Client: The target is a transmembrane protein from Pseudomonadota, possibly just one domain of it: MSVVLASVAFWAAARLTLVGDLGKPEIVHFKARFKRLKTSERKQLEADLTAKKITDKEFLDRLLVDWELKDKAGSAVPYTEQQRAELVEDWDGFEAALVEAYFENGRKAREAAEVAKNSEPPSATTI

The starting binder is a nanobody: EVQLVESGGGLVQAGGSLRLSCVASGIRFGSYLMAWYRQPPGNERDWVATISLFRKIYADSVKGRFTVSRDNAKNTLYLQMNSLEPEDTATYYCWDYDRQIWGQGTLVTVSS

Computed backbone of the complex, before any changes:
């Protein structure tokens, strides 16, 4: 059994931008949960997406495990494969918003690491 | 402190083109979600275009004529405006959704 340093999945903020009422933009905020892959597997999967060797759907099939999403009435939208397929069909940009959440979460982590490196170091127990 | 500075506005004849720039200064990392808005004289600020990592979306009034893009290495957001019409006359602002800040604006005047 390998050493476990963190949970096997993580939450990322997701934002779907839609054309709303009277042509005004609307942003739907939600959360998506992604599987934490081993480093080599993650790097390969990301490279395959960038190289167009796999689709957004294939990428998300490997990584997406849950969401916290509410409909307009405020009711939770259950995470199921069927519901995901319906949302992707019904809401332009929904699939892209999920992929963007994944990459934006990584970007935020790199920003946080860069800020920490350029300021007075925290105590020796920080990452 | 982070500031957004628009440029490229000016006077142009109808049918002409302009490219606006919005440079983010005082940052180390670009924002993921940014937009262009415009405010015609005496009117409220209207949405023009939004850009995310993988998507660009446009208001109906500018679709097919305007193109939003960005250069992350320069922390610069662009708006290419083609086939300009007098109703495009406005002060154009960039908006950074992540940081919740506006630029100062650049005036575009389209004469008939």

How does it sit?

Consultant: The structures and binding outcomes here are all computational predictions, not measurements. Numbering runs sequentially along each chain rather than following an antibody scheme.

The nanobody spans helical and strand surfaces. In CDR2, Ser52, Leu53 and Phe54 gather around the target's helical Glu100, while Arg55 reaches target Thr17 and Asp92. CDR1 runs from target Arg15, on a strand, to Glu111 and Glu114, on a helix. Framework Trp47 rests on target Val19 and Pro25, and Asp98 in CDR3 forms salt bridges with target Arg15 and Arg107.

Client: What does L53K do in CDR2?

Consultant: The mutant ranks far worse. Leu53 lies against target Glu100 and hydrogen-bonds to it through the backbone. Lysine might seem a natural partner for glutamate, but the binder can no longer be placed reliably, so its new contacts are unknown.

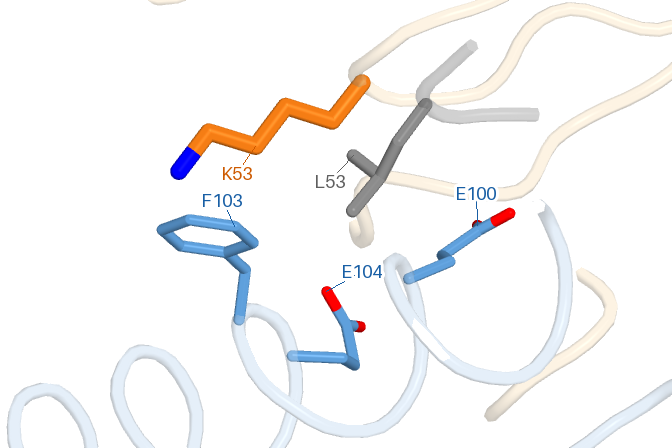
L53K near target Glu100, Phe103 and Glu104, with the old side chain gray, the new one orange and target residues blue. Only one of the repeated predictions is pictured each time, with dashes for its possible hydrogen bonds; the description keeps to bonds found in a majority of the models.

Client: And F29I, in CDR1?

Consultant: The calculation disfavors it. Phe29 leans on target Glu111 and Glu114, whereas isoleucine finds no lasting contact, probably because it is too short to reach the helix.

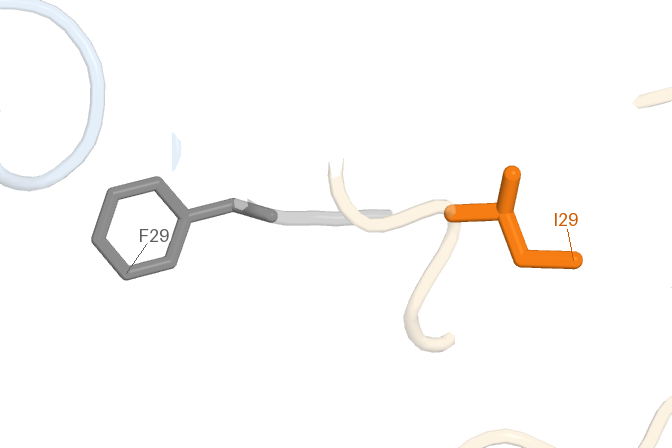
F29I, with the old binder laid onto the new pose and no target residue near enough to draw.

Client: What about F54L in CDR2?

Consultant: It ranks better and becomes the working design. Leucine retains the contacts with target Val99 and Glu100, including the backbone hydrogen bond to Glu100, and trades Phe103 for Ala96. Binder Leu53 loses its own backbone bond to Glu100. The smaller side chain may settle more comfortably against the helix.

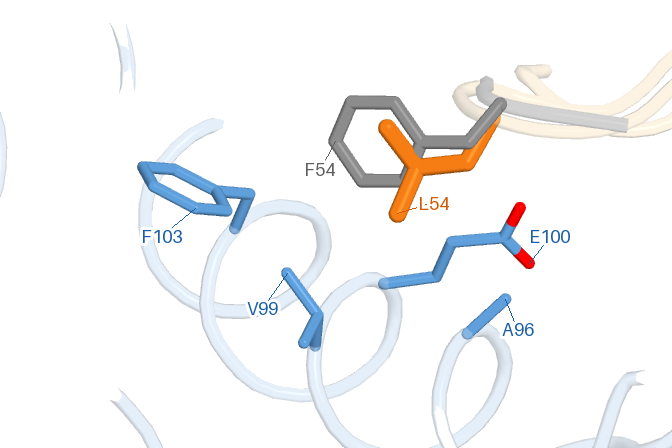
F54L among target Ala96, Val99, Glu100 and Phe103.

Client: How does G30N fare in CDR1?

Consultant: It is strongly disfavored. In the working design Gly30 only grazes target Arg107, and with asparagine no dependable arrangement emerges. The loop may need glycine's small size or backbone freedom.

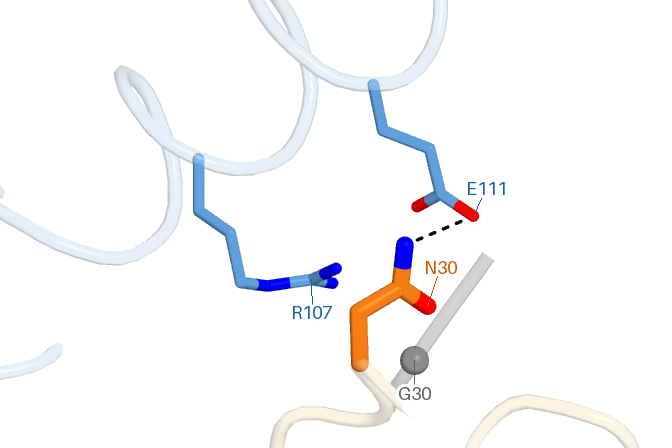
G30N beside target Arg107 and Glu111.

Client: What happens with R55Y in CDR2?

Consultant: That ranks far worse. Tyrosine keeps a hydrogen bond to the backbone of target Thr17 and touches Leu16, Ala96 and Glu100, but loses arginine's salt bridge to Asp92 and contact with Gly93. Binder Tyr32 and Leu53 also rearrange their contacts. The missing charge pair is a plausible cause.

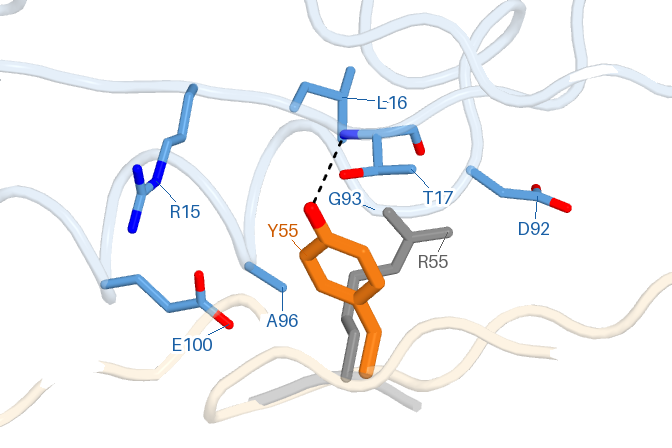
R55Y with target Leu16, Thr17, Asp92, Gly93, Ala96 and Glu100.

Client: And F29W?

Consultant: The ranking is essentially unchanged, so Phe29 stays. Phenylalanine rests against target Glu111, while tryptophan merely brushes it. The larger ring seems tolerated without adding anything.

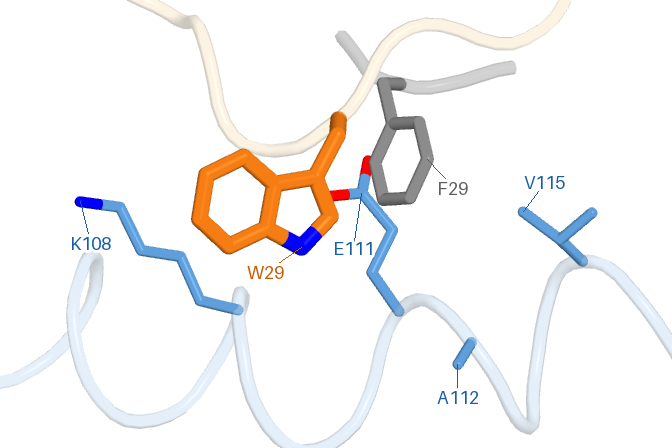
F29W near target Lys108, Glu111, Ala112 and Val115.

Client: What about R28G and L33Q together in CDR1?

Consultant: The pair ranks worse. Position 28 has no persistent target contact either way. Leu33 lies against target Arg15, whereas glutamine hydrogen-bonds to Arg15 and Thr17. The binder shifts, gaining CDR1 contacts with the helical surface but losing the salt bridge from its Asp98 to target Arg15. Neither substitution can be blamed alone.

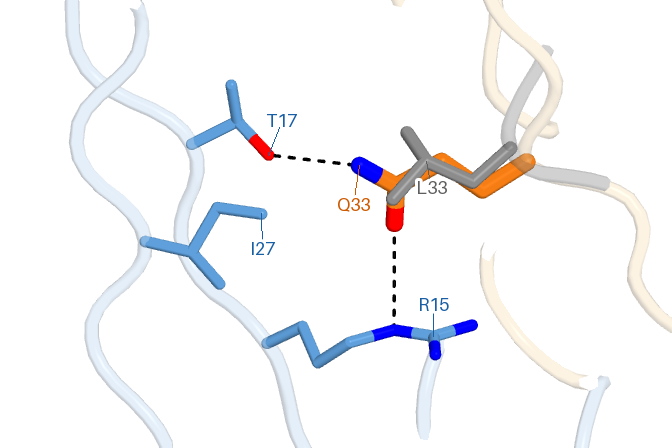
L33Q beside target Arg15, Thr17 and Ile27.

Client: How does L53Y compare?

Consultant: The calculation heavily disfavors it. Both side chains touch target Glu100 and Phe103, so the contacts do not explain the drop. The ring may simply fit poorly here.

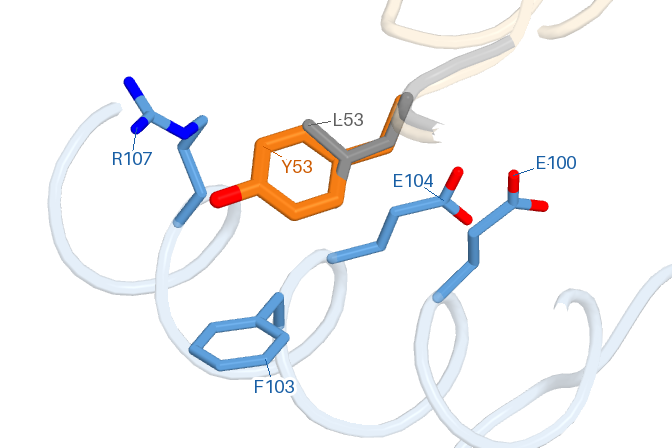
L53Y with target Glu100, Phe103, Glu104 and Arg107.

Client: And I57Y in CDR2?

Consultant: It ranks worse. Isoleucine sits on target Thr17, and tyrosine extends along the strand to Val19 as well. However, binder Arg55 loses its hydrogen bond to the Thr17 backbone, which may outweigh the added contact.

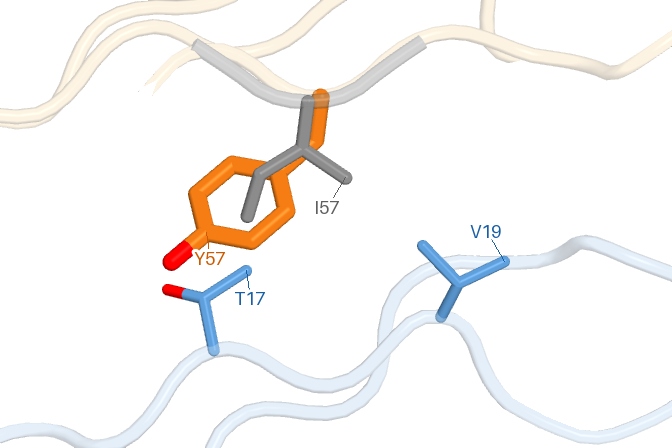
I57Y beside target Thr17 and Val19.

Client: What about I57L with Q100K in CDR3?

Consultant: This mutant is favored, and both substitutions enter the working design. Leu57 covers target Thr17, Leu18 and Val19, where isoleucine meets only Thr17, and binder Tyr32 picks up target Phe103. The binder's position 100 has no stable target contact before or after. Broader nonpolar contact with the strand is a reasonable explanation, but the two effects cannot be separated.

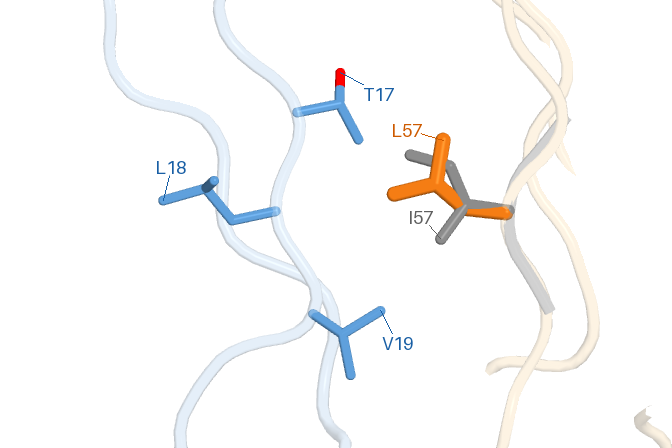
I57L along target Thr17, Leu18 and Val19.

Client: What does T50K do in CDR2?

Consultant: It ranks much worse. Thr50 just skims target Thr17, and the lysine mutant has no trustworthy placement. There may be too little room for a long, charged side chain.

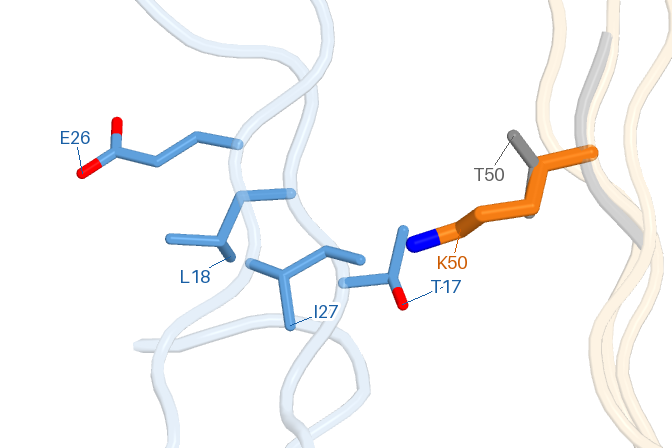
T50K laid onto the earlier design's pose, near target Thr17, Leu18, Glu26 and Ile27.

Client: And Y97F in CDR3?

Consultant: It comes out about level, and Tyr97 is kept. Either ring lies against target Ile27, suggesting that the hydroxyl contributes little.

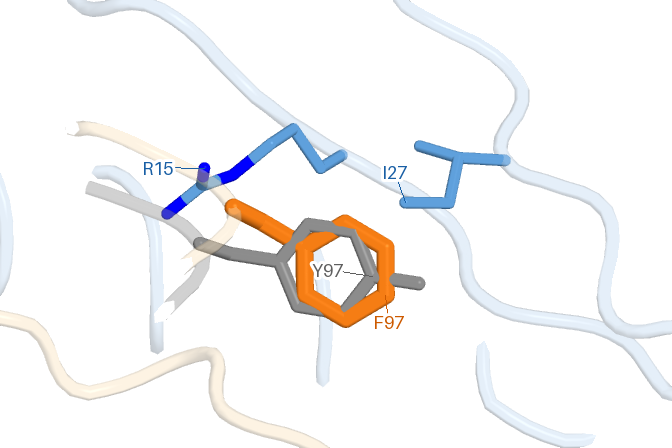
Y97F beside target Arg15 and Ile27.

Client: How about S52G in CDR2?

Consultant: It is disfavored by a wide margin. Serine hydrogen-bonds to target Glu100, which glycine hardly reaches. Binder Leu53 regains its backbone bond to that glutamate, apparently without making up for the lost hydroxyl. Glycine may also loosen the loop.

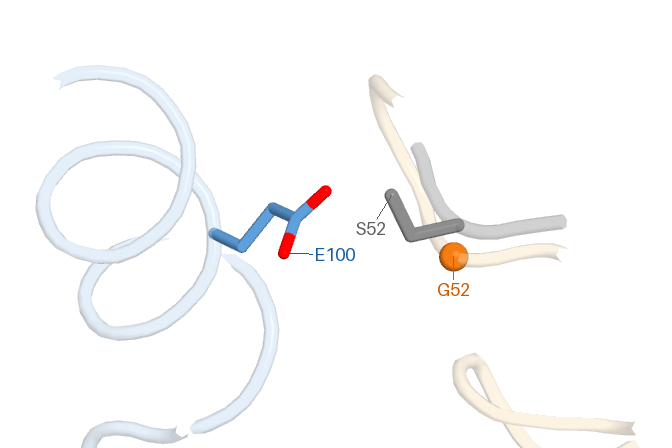
S52G next to target Glu100.

Client: What happens with L33E?

Consultant: The mutant ranks far worse. Glutamate replaces leucine's packing against target Arg15 with a salt bridge and adds a hydrogen bond to Thr17. Binder Phe29 and Tyr97 gain contacts, though Leu57 loses target Leu18. Stripping water from a charged group can cost more than its new bonds repay, which may apply here.

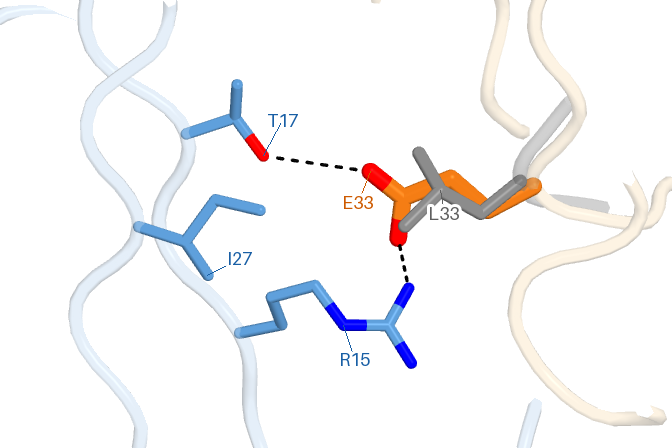
L33E with target Arg15, Thr17 and Ile27.

Client: And Y32F in CDR1?

Consultant: The calculation favors it, so it joins the working design. The ring keeps target Glu104 and Arg107 and exchanges Phe103 for Lys108. As the binder shifts, its Gly30 backbone gains a hydrogen bond to Arg107, while its Arg99 loses a salt bridge to target Glu111. Without the hydroxyl, the ring may lie better along the nonpolar stems of these charged residues.

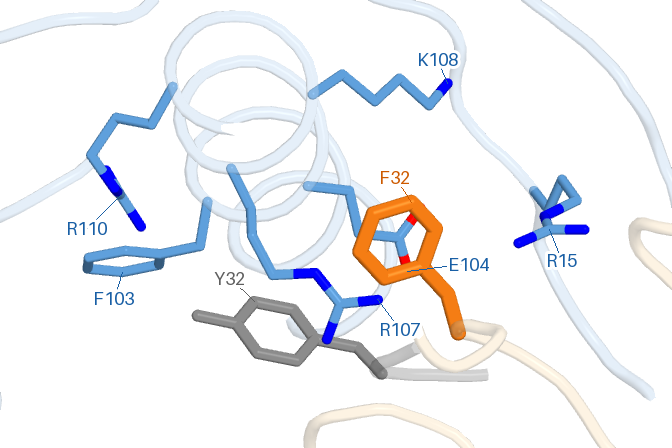
Y32F among target Phe103, Glu104, Arg107 and Lys108.

Client: What does F32L do from there?

Consultant: It ranks worse. Leucine still meets target Glu104 and Arg107 but misses Lys108. The binder moves and loses the bond from its Gly30 backbone to Arg107, so phenylalanine's broad face may help position the loop.

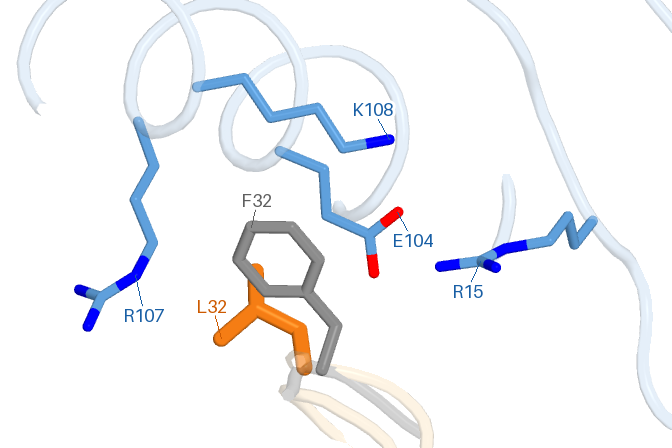
F32L near target Arg15, Glu104, Arg107 and Lys108.

Client: How does L53F fare?

Consultant: It is sharply disfavored. Leu53 now touches only target Glu100. Phenylalanine adds Phe103, and binder Arg28 gains a salt bridge to target Glu114. These gains do not explain the result, but together with lysine and tyrosine it suggests a site suited to a moderately sized aliphatic residue.

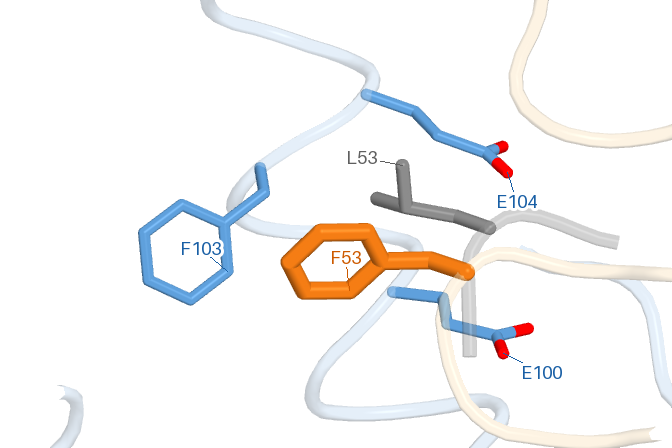
L53F beside target Glu100, Phe103 and Glu104.

Client: And L33T?

Consultant: That ranks far worse. Threonine hydrogen-bonds to target Arg15 in place of leucine's packing. The binder shifts: its Trp47 reaches target Gly23 and its Arg99 pairs with Glu111, but its Leu57 leaves Leu18. Polar bonds again seem a poor exchange for leucine's nonpolar surface.

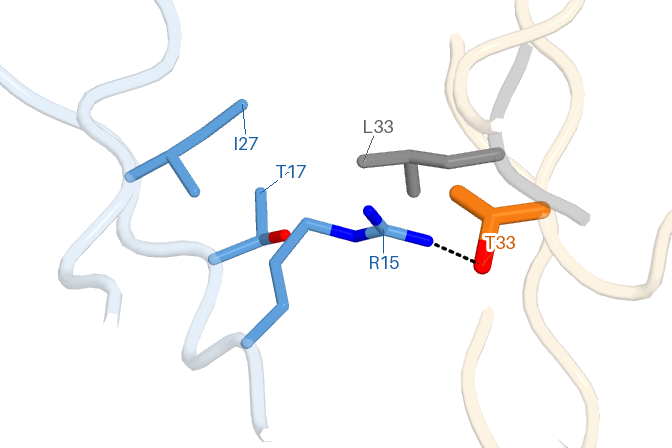
L33T near target Arg15, Thr17 and Ile27.

Client: What about G30N on the current working design?

Consultant: The calculation disfavors it here too. Glycine's backbone bond to target Arg107 gives way to asparagine touching and hydrogen-bonding to Glu111, and binder Phe29 loses its contact with that glutamate. The added side chain seems to compete with its neighbor.

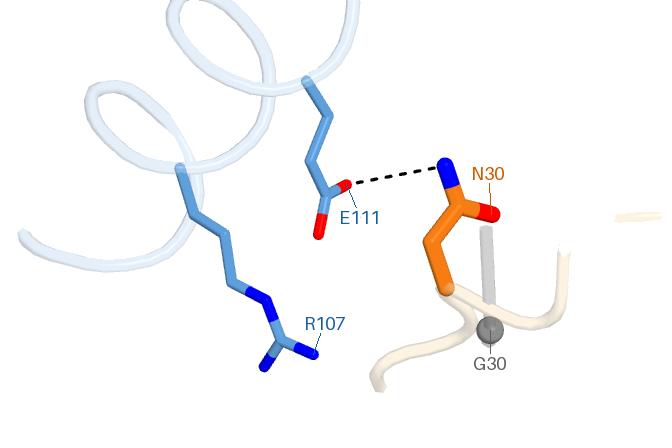
G30N with target Arg107 and Glu111.

Client: Which design comes out best overall?

Consultant: The one carrying Y32F, F54L, I57L and Q100K, which ranks far better than the start in predicted binding: EVQLVESGGGLVQAGGSLRLSCVASGIRFGSFLMAWYRQPPGNERDWVATISLLRKLYADSVKGRFTVSRDNAKNTLYLQMNSLEPEDTATYYCWDYDRKIWGQGTLVTVSS

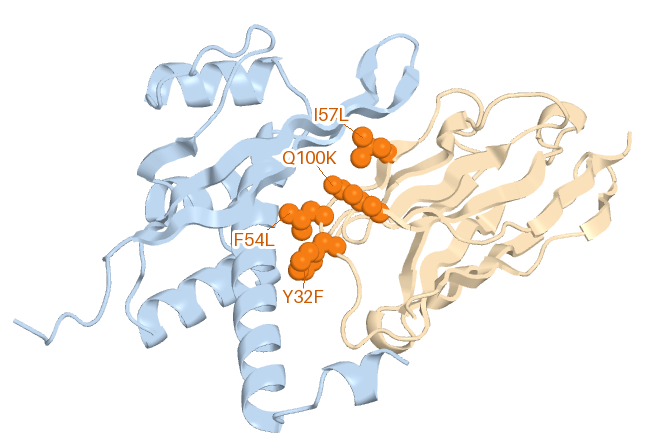
The whole final complex, with the target pale blue, the binder pale orange and side chains that differ from the start as orange spheres.

Client: So what does this target want from a binder?

Consultant: The predictions favor a few specific polar anchors surrounded by well-fitted nonpolar side chains. In CDR2, Ser52 and the Leu54 backbone hydrogen-bond to target Glu100, while Arg55 pairs with target Asp92 and bonds to the Thr17 backbone. Leucine is preferred over the aromatics tried at binder positions 53 and 54. Leu57 appears to suit the target's strand, though its evidence is shared with Q100K.

In CDR1, they favor an aromatic at 29 against target Glu111, glycine at 30 with its backbone bonded to Arg107, phenylalanine at 32 across Glu104, Arg107 and Lys108, and leucine at 33 against Arg15. Either tyrosine or phenylalanine serves at binder position 97. Binder Trp47 and Asp98 complete the interface, but no mutant tests them.

The predictions argue against lysine at 50 or 53, tyrosine at 55 or 57, asparagine at 30, polar residues at 33, and removing the serine at 52. A charged target residue does not always call for the opposite charge, and extra contacts alone do not make a design rank better.